The chemical problem at this site is that greasy and acidic side chains sit close together. Leucines on the target's helices offer nonpolar surface, but aspartates and a glutamate lie around them, so a binder has to cover the first kind without stranding the second away from water. The target is a phosphopantetheine-binding protein from an unclassified Streptomyces, and the binder is a nanobody, numbered sequentially along its chain. Every structure and every effect on binding here comes from computation, with no experiment behind it.

Target: MSEPATNTAAHASAPLTRETLLTDIAEVLDEDPGNIGWDDDLLDVGLDSIRLMHLTVRWRAAGVDIALLDLATETTPGAWWDLIQAADGHRQEATTPPTP

Starting nanobody: DVQLVESGGGLVQPGGSLRLSCAASESLRNIQLVAWYRQGPGEQRELVAVIFADDIAHYADSVKGRFTISRDNAKNMVYLLMSNLRPEDTAVYYCNRSASSPWGQGTQVTVSS

A model of the two together, with the target as the first chain:
């Protein structure tokens, strides 16, 4: 009998949220998500090339069409959220928002 | 506040090479990321290459295989070696640590026959 538990599949199956974004960033930086501000320059909190690559791979596996250079352009959670929202919304086809 | 000053631009023929220099006002060892951007006439500024403190580099598709970014911590310099230059590489080139940091004057590269 084999154990089917792989943690990698869970990240590939869920769309990113603000909470998941901060949790992913915090995990890679070995930080508490509560210590990461939305406008903090992550380069000052310990982001480096390897950690950025890990985030890029993780988020591409989750279906976000994002490149490392896009993330490197402005290294704040807020800027990354905007990029991920644009990429994720484009990929998932237009969902009809509620209209009044 | 780290200042990064660009130099080394000039007029070059298509197919030629040019090396740009980026001088840091503080120890480069304290700067995790340095990037080269360029802005052509009437265009938005675009990121073309980045290098991290561990010497890992990444390139835009438009310059991959033709440009090489490198850093020399002993000289406090980051370089952009541009080879096989084309007219579309004509731009003002800037080095910076992030898009939100103040921009320098840049250095003009003109590729023209």

At the start, the binder's CDR1 puts Q32 and L33 against target L43. In CDR2, F52 lies over target D48 and S49, with D54 and I56 also meeting S49. Binder V50, H58 and framework L47 gather around target L69. In CDR3, R97 forms a salt bridge with target D44, and A99 bonds backbone to backbone with target T73. Each design is built on the best design so far and compared with it.

F52H is predicted to destabilize the complex severely. The phenyl ring that covered target D48 and S49 becomes a smaller, more polar imidazole, and the binder no longer has a reliable modelled pose. I infer that being aromatic is not enough here.

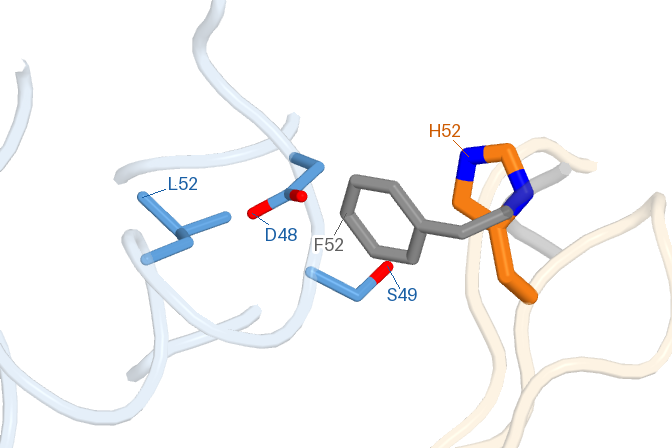
F52H near target D48, S49 and L52, with the old side chain in gray, the new one in orange and target residues in blue. Here and below, any dashes link polar atoms that lie close in one sampled model; the discussion ignores those that don't recur across predictions.

When R97V/S98D is introduced, predicted binding declines steeply. Valine cannot make R97's salt bridge to target D44, and aspartate puts negative charge where S98 grazed target T73. Both shifts could be unwelcome on an acidic surface, but without a dependable pose I can't divide the blame.

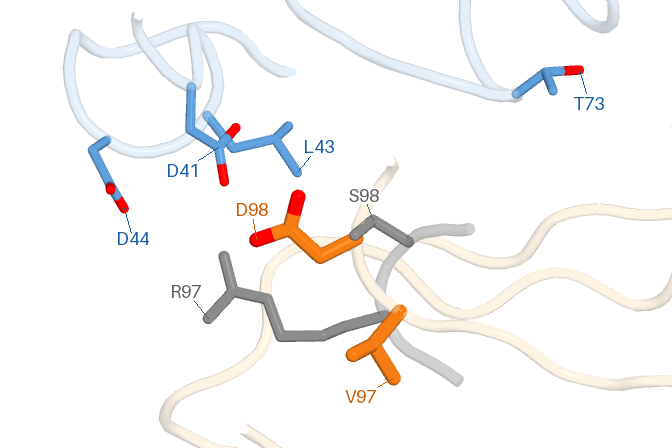
R97V/S98D with target D41, L43, D44 and T73.

Introducing F52Y greatly lowers predicted affinity. Tyrosine only adds a hydroxyl to the ring facing target D48 and S49, yet the model can no longer place the binder with confidence. Perhaps that hydroxyl finds neither room nor a partner.

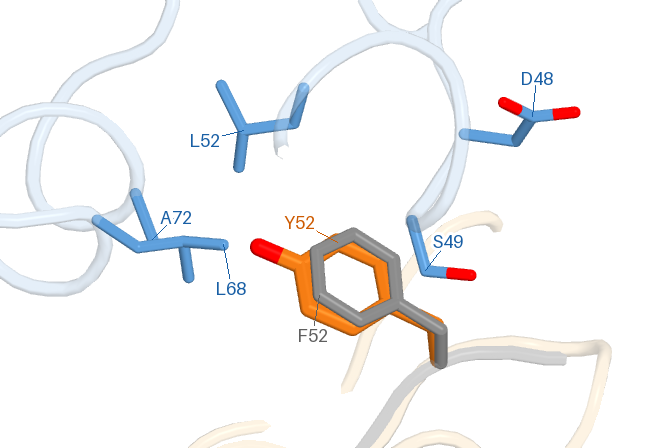
F52Y laid onto the earlier design's pose, with target D48, S49, L52, L68 and A72.

After Q32S/H58K, computed binding is reduced. Q32 rested against target L43 and D48, whereas the short serine only brushes the target's L43 and L47. K58 keeps target L69 but lets go of L68, which binder F52 now touches. Both edits give up contact, so either could be responsible.

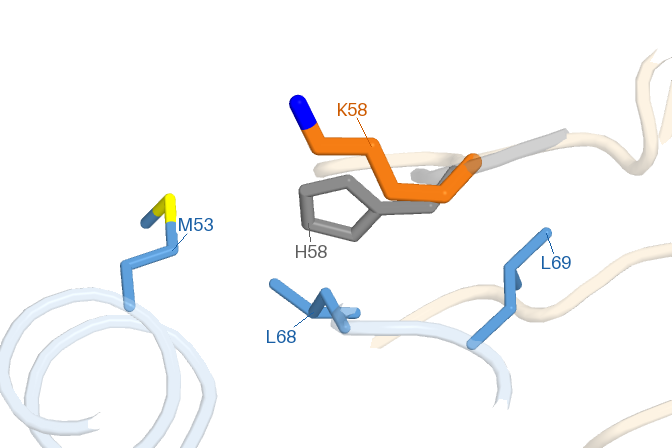
H58K beside target M53, L68 and L69.

F52L on the binder sends predicted binding far down. Leucine is still hydrophobic, but it replaces the flat ring over target D48 and S49 with a smaller, branched group, and no trustworthy pose emerges. Shape seems to matter along with greasiness.

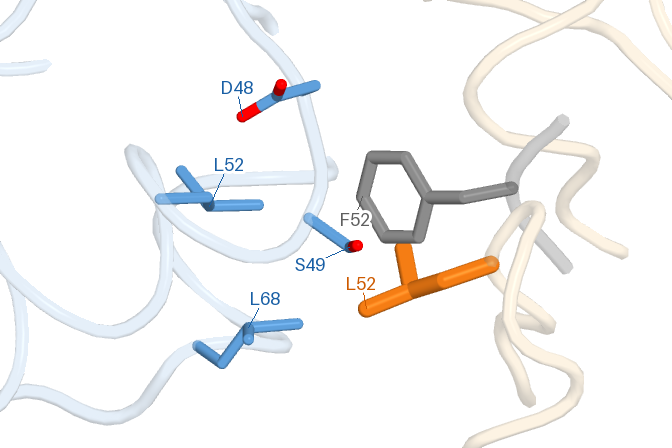
F52L with target D48, S49, L52 and L68.

L33I/Y59R destabilizes the modelled complex. Isoleucine meets target L43 as leucine did, arginine skims target L69 as tyrosine did, and binder F52 gains target L68. These contacts don't explain the loss.

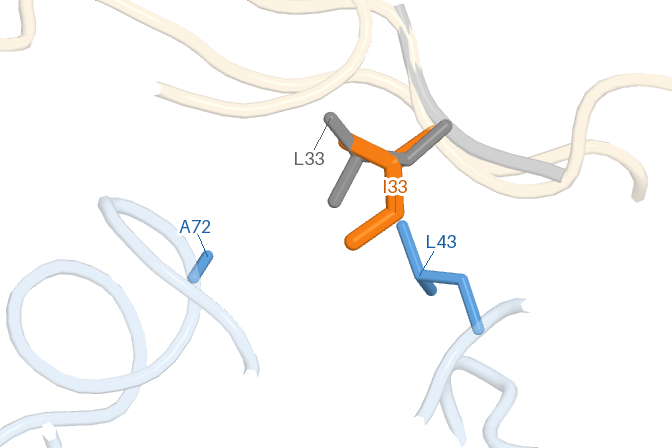
L33I next to target L43 and A72.

With R29S/S98K, predicted binding improves. Position 29 in CDR1 has no lasting contact before or after. In CDR3, a serine that hardly reached target T73 becomes a lysine that lies against target D41 and forms a salt bridge with it. That pairing is the likely reason, though the edits aren't tested separately. Both carry forward.

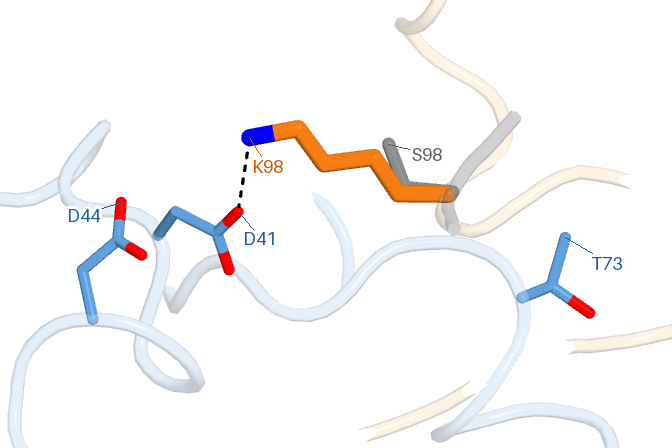
S98K with target D41, D44 and T73.

Introducing D54L sharply lowers computed affinity. The aspartate accepted a hydrogen bond from target S49, which leucine cannot do, and the new side chain finds no steady partner. Binder F52 picks up target L52, evidently without making up the difference. So even on this acidic target, a binder carboxylate can be useful.

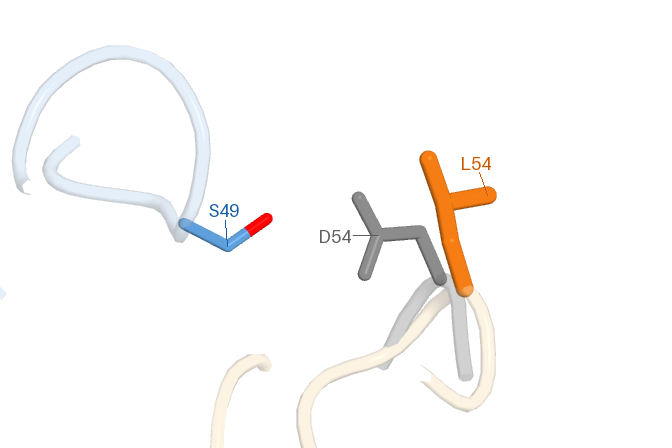
D54L beside target S49.

Predicted binding after D54Y/A99S is much reduced. Tyrosine also loses the bond to target S49. Position 99, by now only grazing target T73 and E74, does no more as serine. Binder F52 trades target D48 for L52 and L68, and binder I56 leaves target S49, which suggests that CDR2 has slipped.

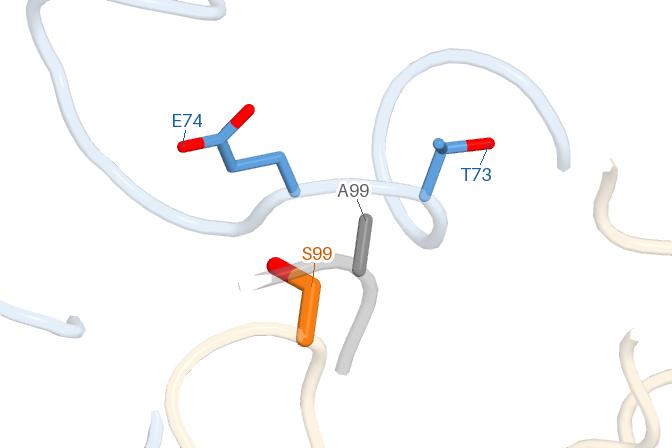
A99S near target T73 and E74.

F52M/A99V puts modelled binding far below the best design so far. Methionine keeps the contacts with target D48 and S49, valine sits more closely against target T73 and E74, and binder S100 gains a hydrogen bond to E74. However, binder Q32 loses target D48, and binder L47 loses target T73. A flexible chain may be a poor substitute for the ring, but valine could contribute too.

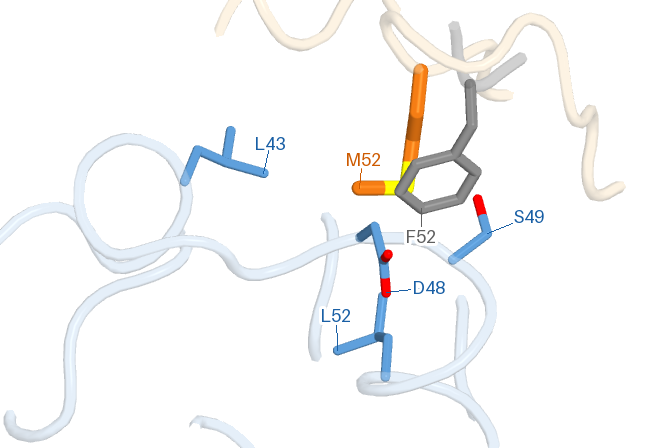
F52M with target L43, D48, S49 and L52.

F52Y, now in the R29S/S98K background, is predicted to destabilize the complex badly. With a hydroxyl on the ring that covered target D48 and S49, the pose again becomes uncertain. The CDR3 lysine does not compensate.

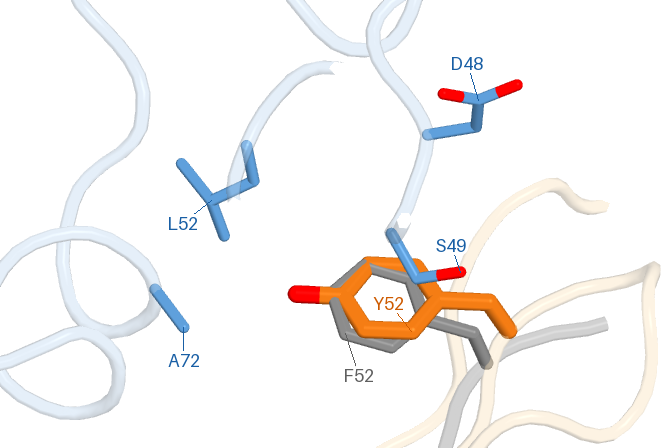
F52Y with target D48, S49, L52 and A72.

When Q32K is introduced, computed binding improves. Lysine keeps the contact with target L43 and drops the one with D48. Elsewhere, binder F52 reaches target L52, and binder S100 hydrogen-bonds to target E74, including through the backbone. Lysine plausibly suits this spot because its methylenes can lie on a leucine while its charge stays near acids, although no salt bridge appears in this model. Q32K carries forward.

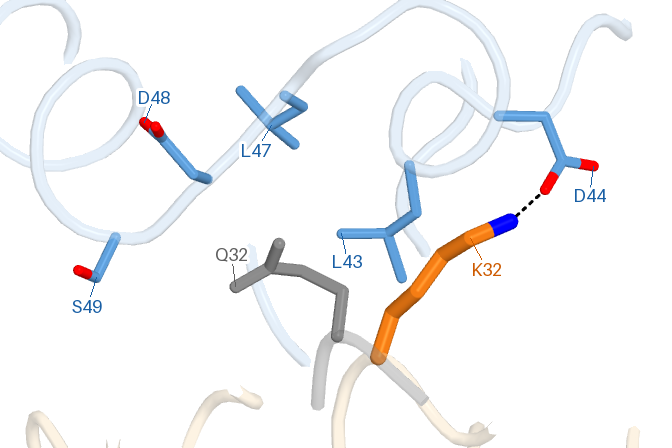
Q32K among target L43, D44, L47, D48 and S49.

Introducing L33I/K98N greatly lowers predicted affinity. Isoleucine still contacts target L43, but neutral asparagine gives up the salt bridge to target D41 and only skims D41, T73 and E74. The lost charge is the obvious suspect, though L33I was also part of an earlier losing pair.

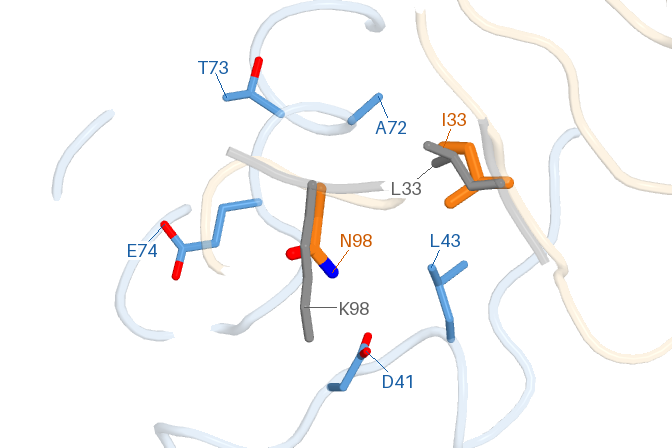
L33I/K98N with target D41, L43, A72, T73 and E74.

After V50F/D54R, computed binding is drastically reduced. A bulky ring replaces the small valine against target L69, and a long cation replaces the aspartate bonded to target S49. No credible pose remains, so crowding and the lost bond are both only possibilities.

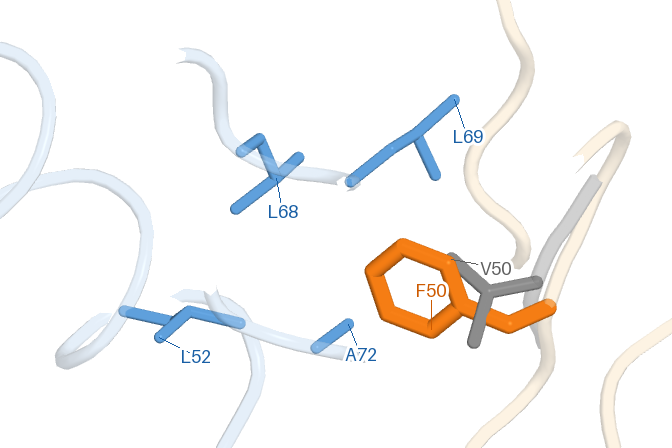
V50F facing target L52, L68, L69 and A72.

F52Y/S100I takes predicted binding far down. The ring on target D48, S49 and L52 gains a hydroxyl, while position 100 loses the one that could bond to target E74. The binder's placement is again unresolved. F52Y has done this alone, so we learn little about isoleucine.

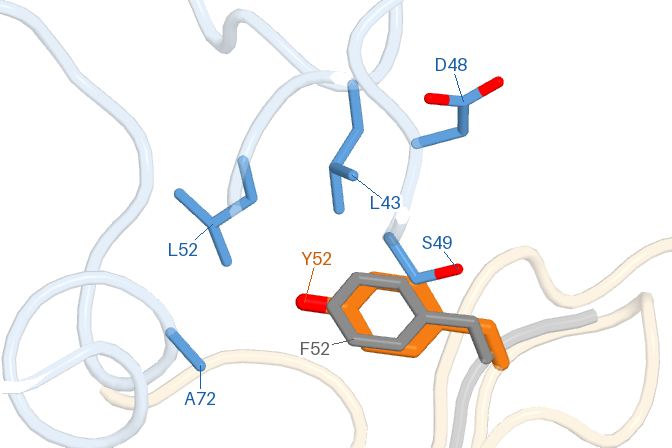
F52Y with target L43, D48, S49, L52 and A72.

D54S/A99S is predicted to destabilize the complex. S54 is left at the fringe of target S49, without the hydrogen bond. Position 99 has its backbone bond to target T73 again in the best design so far, and serine keeps it while adding hydrogen bonds to target E74. My reading is that the loss in CDR2 outweighs the gain in CDR3.

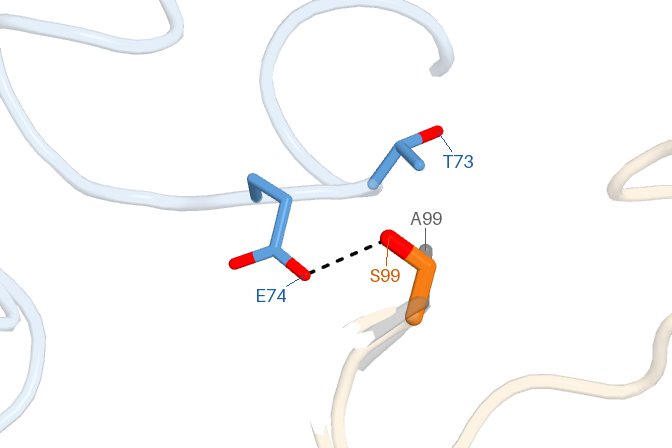
A99S alongside target T73 and E74.

With F52L/D54S, modelled binding declines steeply, and the binder adopts a different pose. The new leucine touches target D40 and V45 instead of D48, S49 and L52, and the serine bonds to target D44 instead of S49. These new contacts belong to a poorer arrangement, which fits the idea that F52 and D54 help position the binder.

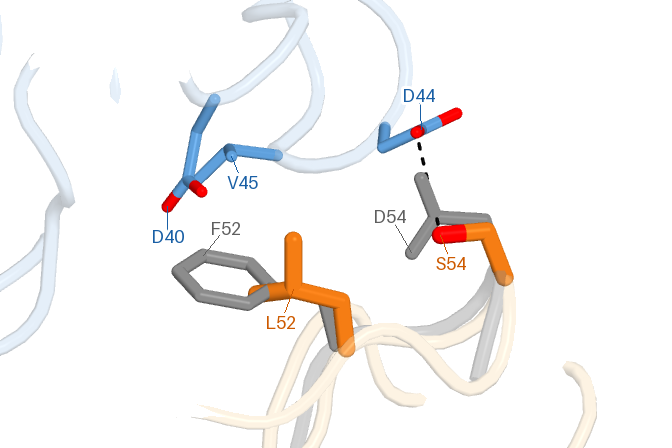
F52L/D54S with the old binder laid onto the new pose, near target D40, D44 and V45.

Introducing V50I/S100F lowers expected affinity by a wide margin. Isoleucine stays on target L69, while phenylalanine leans on target E74 without serine's hydrogen bonds. Binder L47 also loses target T73, and binder F52 loses target L52. Covering a carboxylate with a nonpolar ring is probably costly, and extra bulk at 50 may disturb its neighbors.

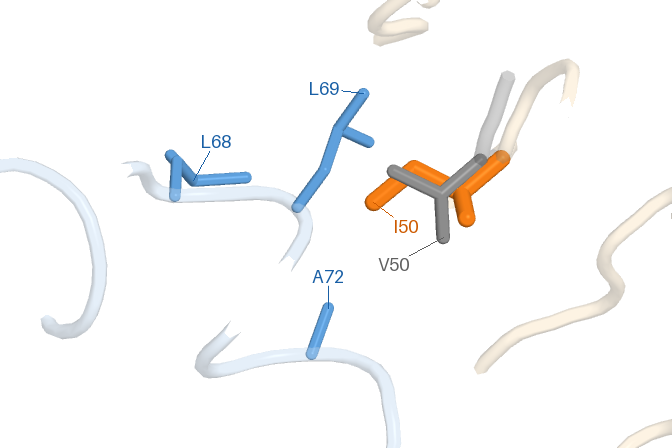
V50I with target L68, L69 and A72.

Predicted binding after A99Q/S101A is improved. Glutamine keeps the backbone pairing with target T73, adds close contact with that residue and gains a backbone hydrogen bond to target E74. Position 101 makes no persistent contact either way. The longer polar side chain at 99 is the likelier cause, though an indirect effect of alanine on the loop remains possible. Both edits are kept.

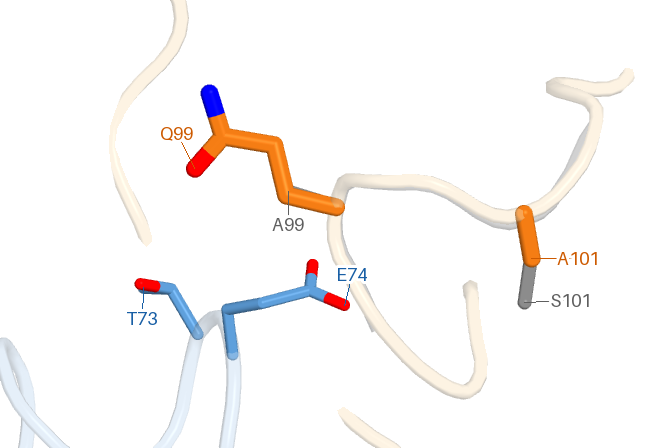
A99Q/S101A near target T73 and E74.

That makes R29S/Q32K/S98K/A99Q/S101A the best design overall, with a confidently modelled interface and far better predicted binding than the start.

Final nanobody: DVQLVESGGGLVQPGGSLRLSCAASESLSNIKLVAWYRQGPGEQRELVAVIFADDIAHYADSVKGRFTISRDNAKNMVYLLMSNLRPEDTAVYYCNRKQSAPWGQGTQVTVSS

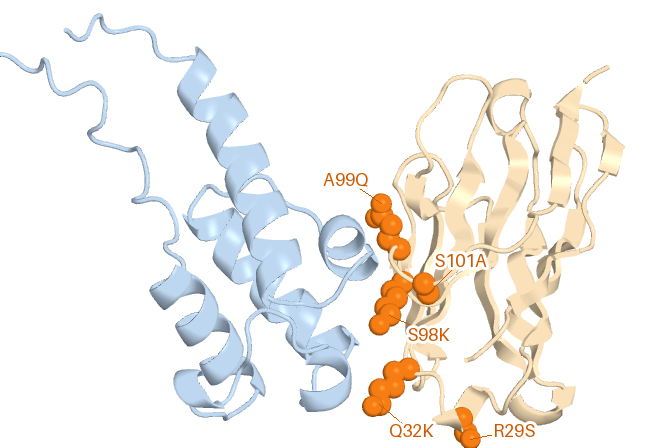
The whole final complex, with the target in pale blue, the binder in pale orange and the side chains that differ from the start as orange spheres.

Some partners have changed along the way. In the final model, binder K32 forms a salt bridge with target D44, and binder K98 rests against target E74 instead of pairing with D41. The starting bonds from binder R97 and D54 no longer appear, so individual polar pairings deserve some caution.

For this target, the predictions favor a nonpolar center with cationic and hydrogen-bonding residues around it. The clearest preference is phenylalanine at binder position 52, over target D48, S49 and L52. Histidine, tyrosine and leucine each fare far worse alone, as does methionine in a pair. The target's leucines are covered by binder L33 on L43, binder L47 and V50 on L69, and binder H58 on L68, while binder I56 lies against target S49. Larger residues at 50 only appear in losing pairs. Aspartate remains the preferred residue at 54, even without its bond in the final model.

Toward the target's acids, the predictions favor lysine at binder 32 and 98, and toward target T73 and E74, glutamine at 99 and serine at 100. Apart from Q32K, the evidence for those choices comes from paired edits. The changes they argue against are replacing F52 or D54, removing positive charge from CDR3, and putting a bulky hydrophobe where S100 bonds to the target's glutamate.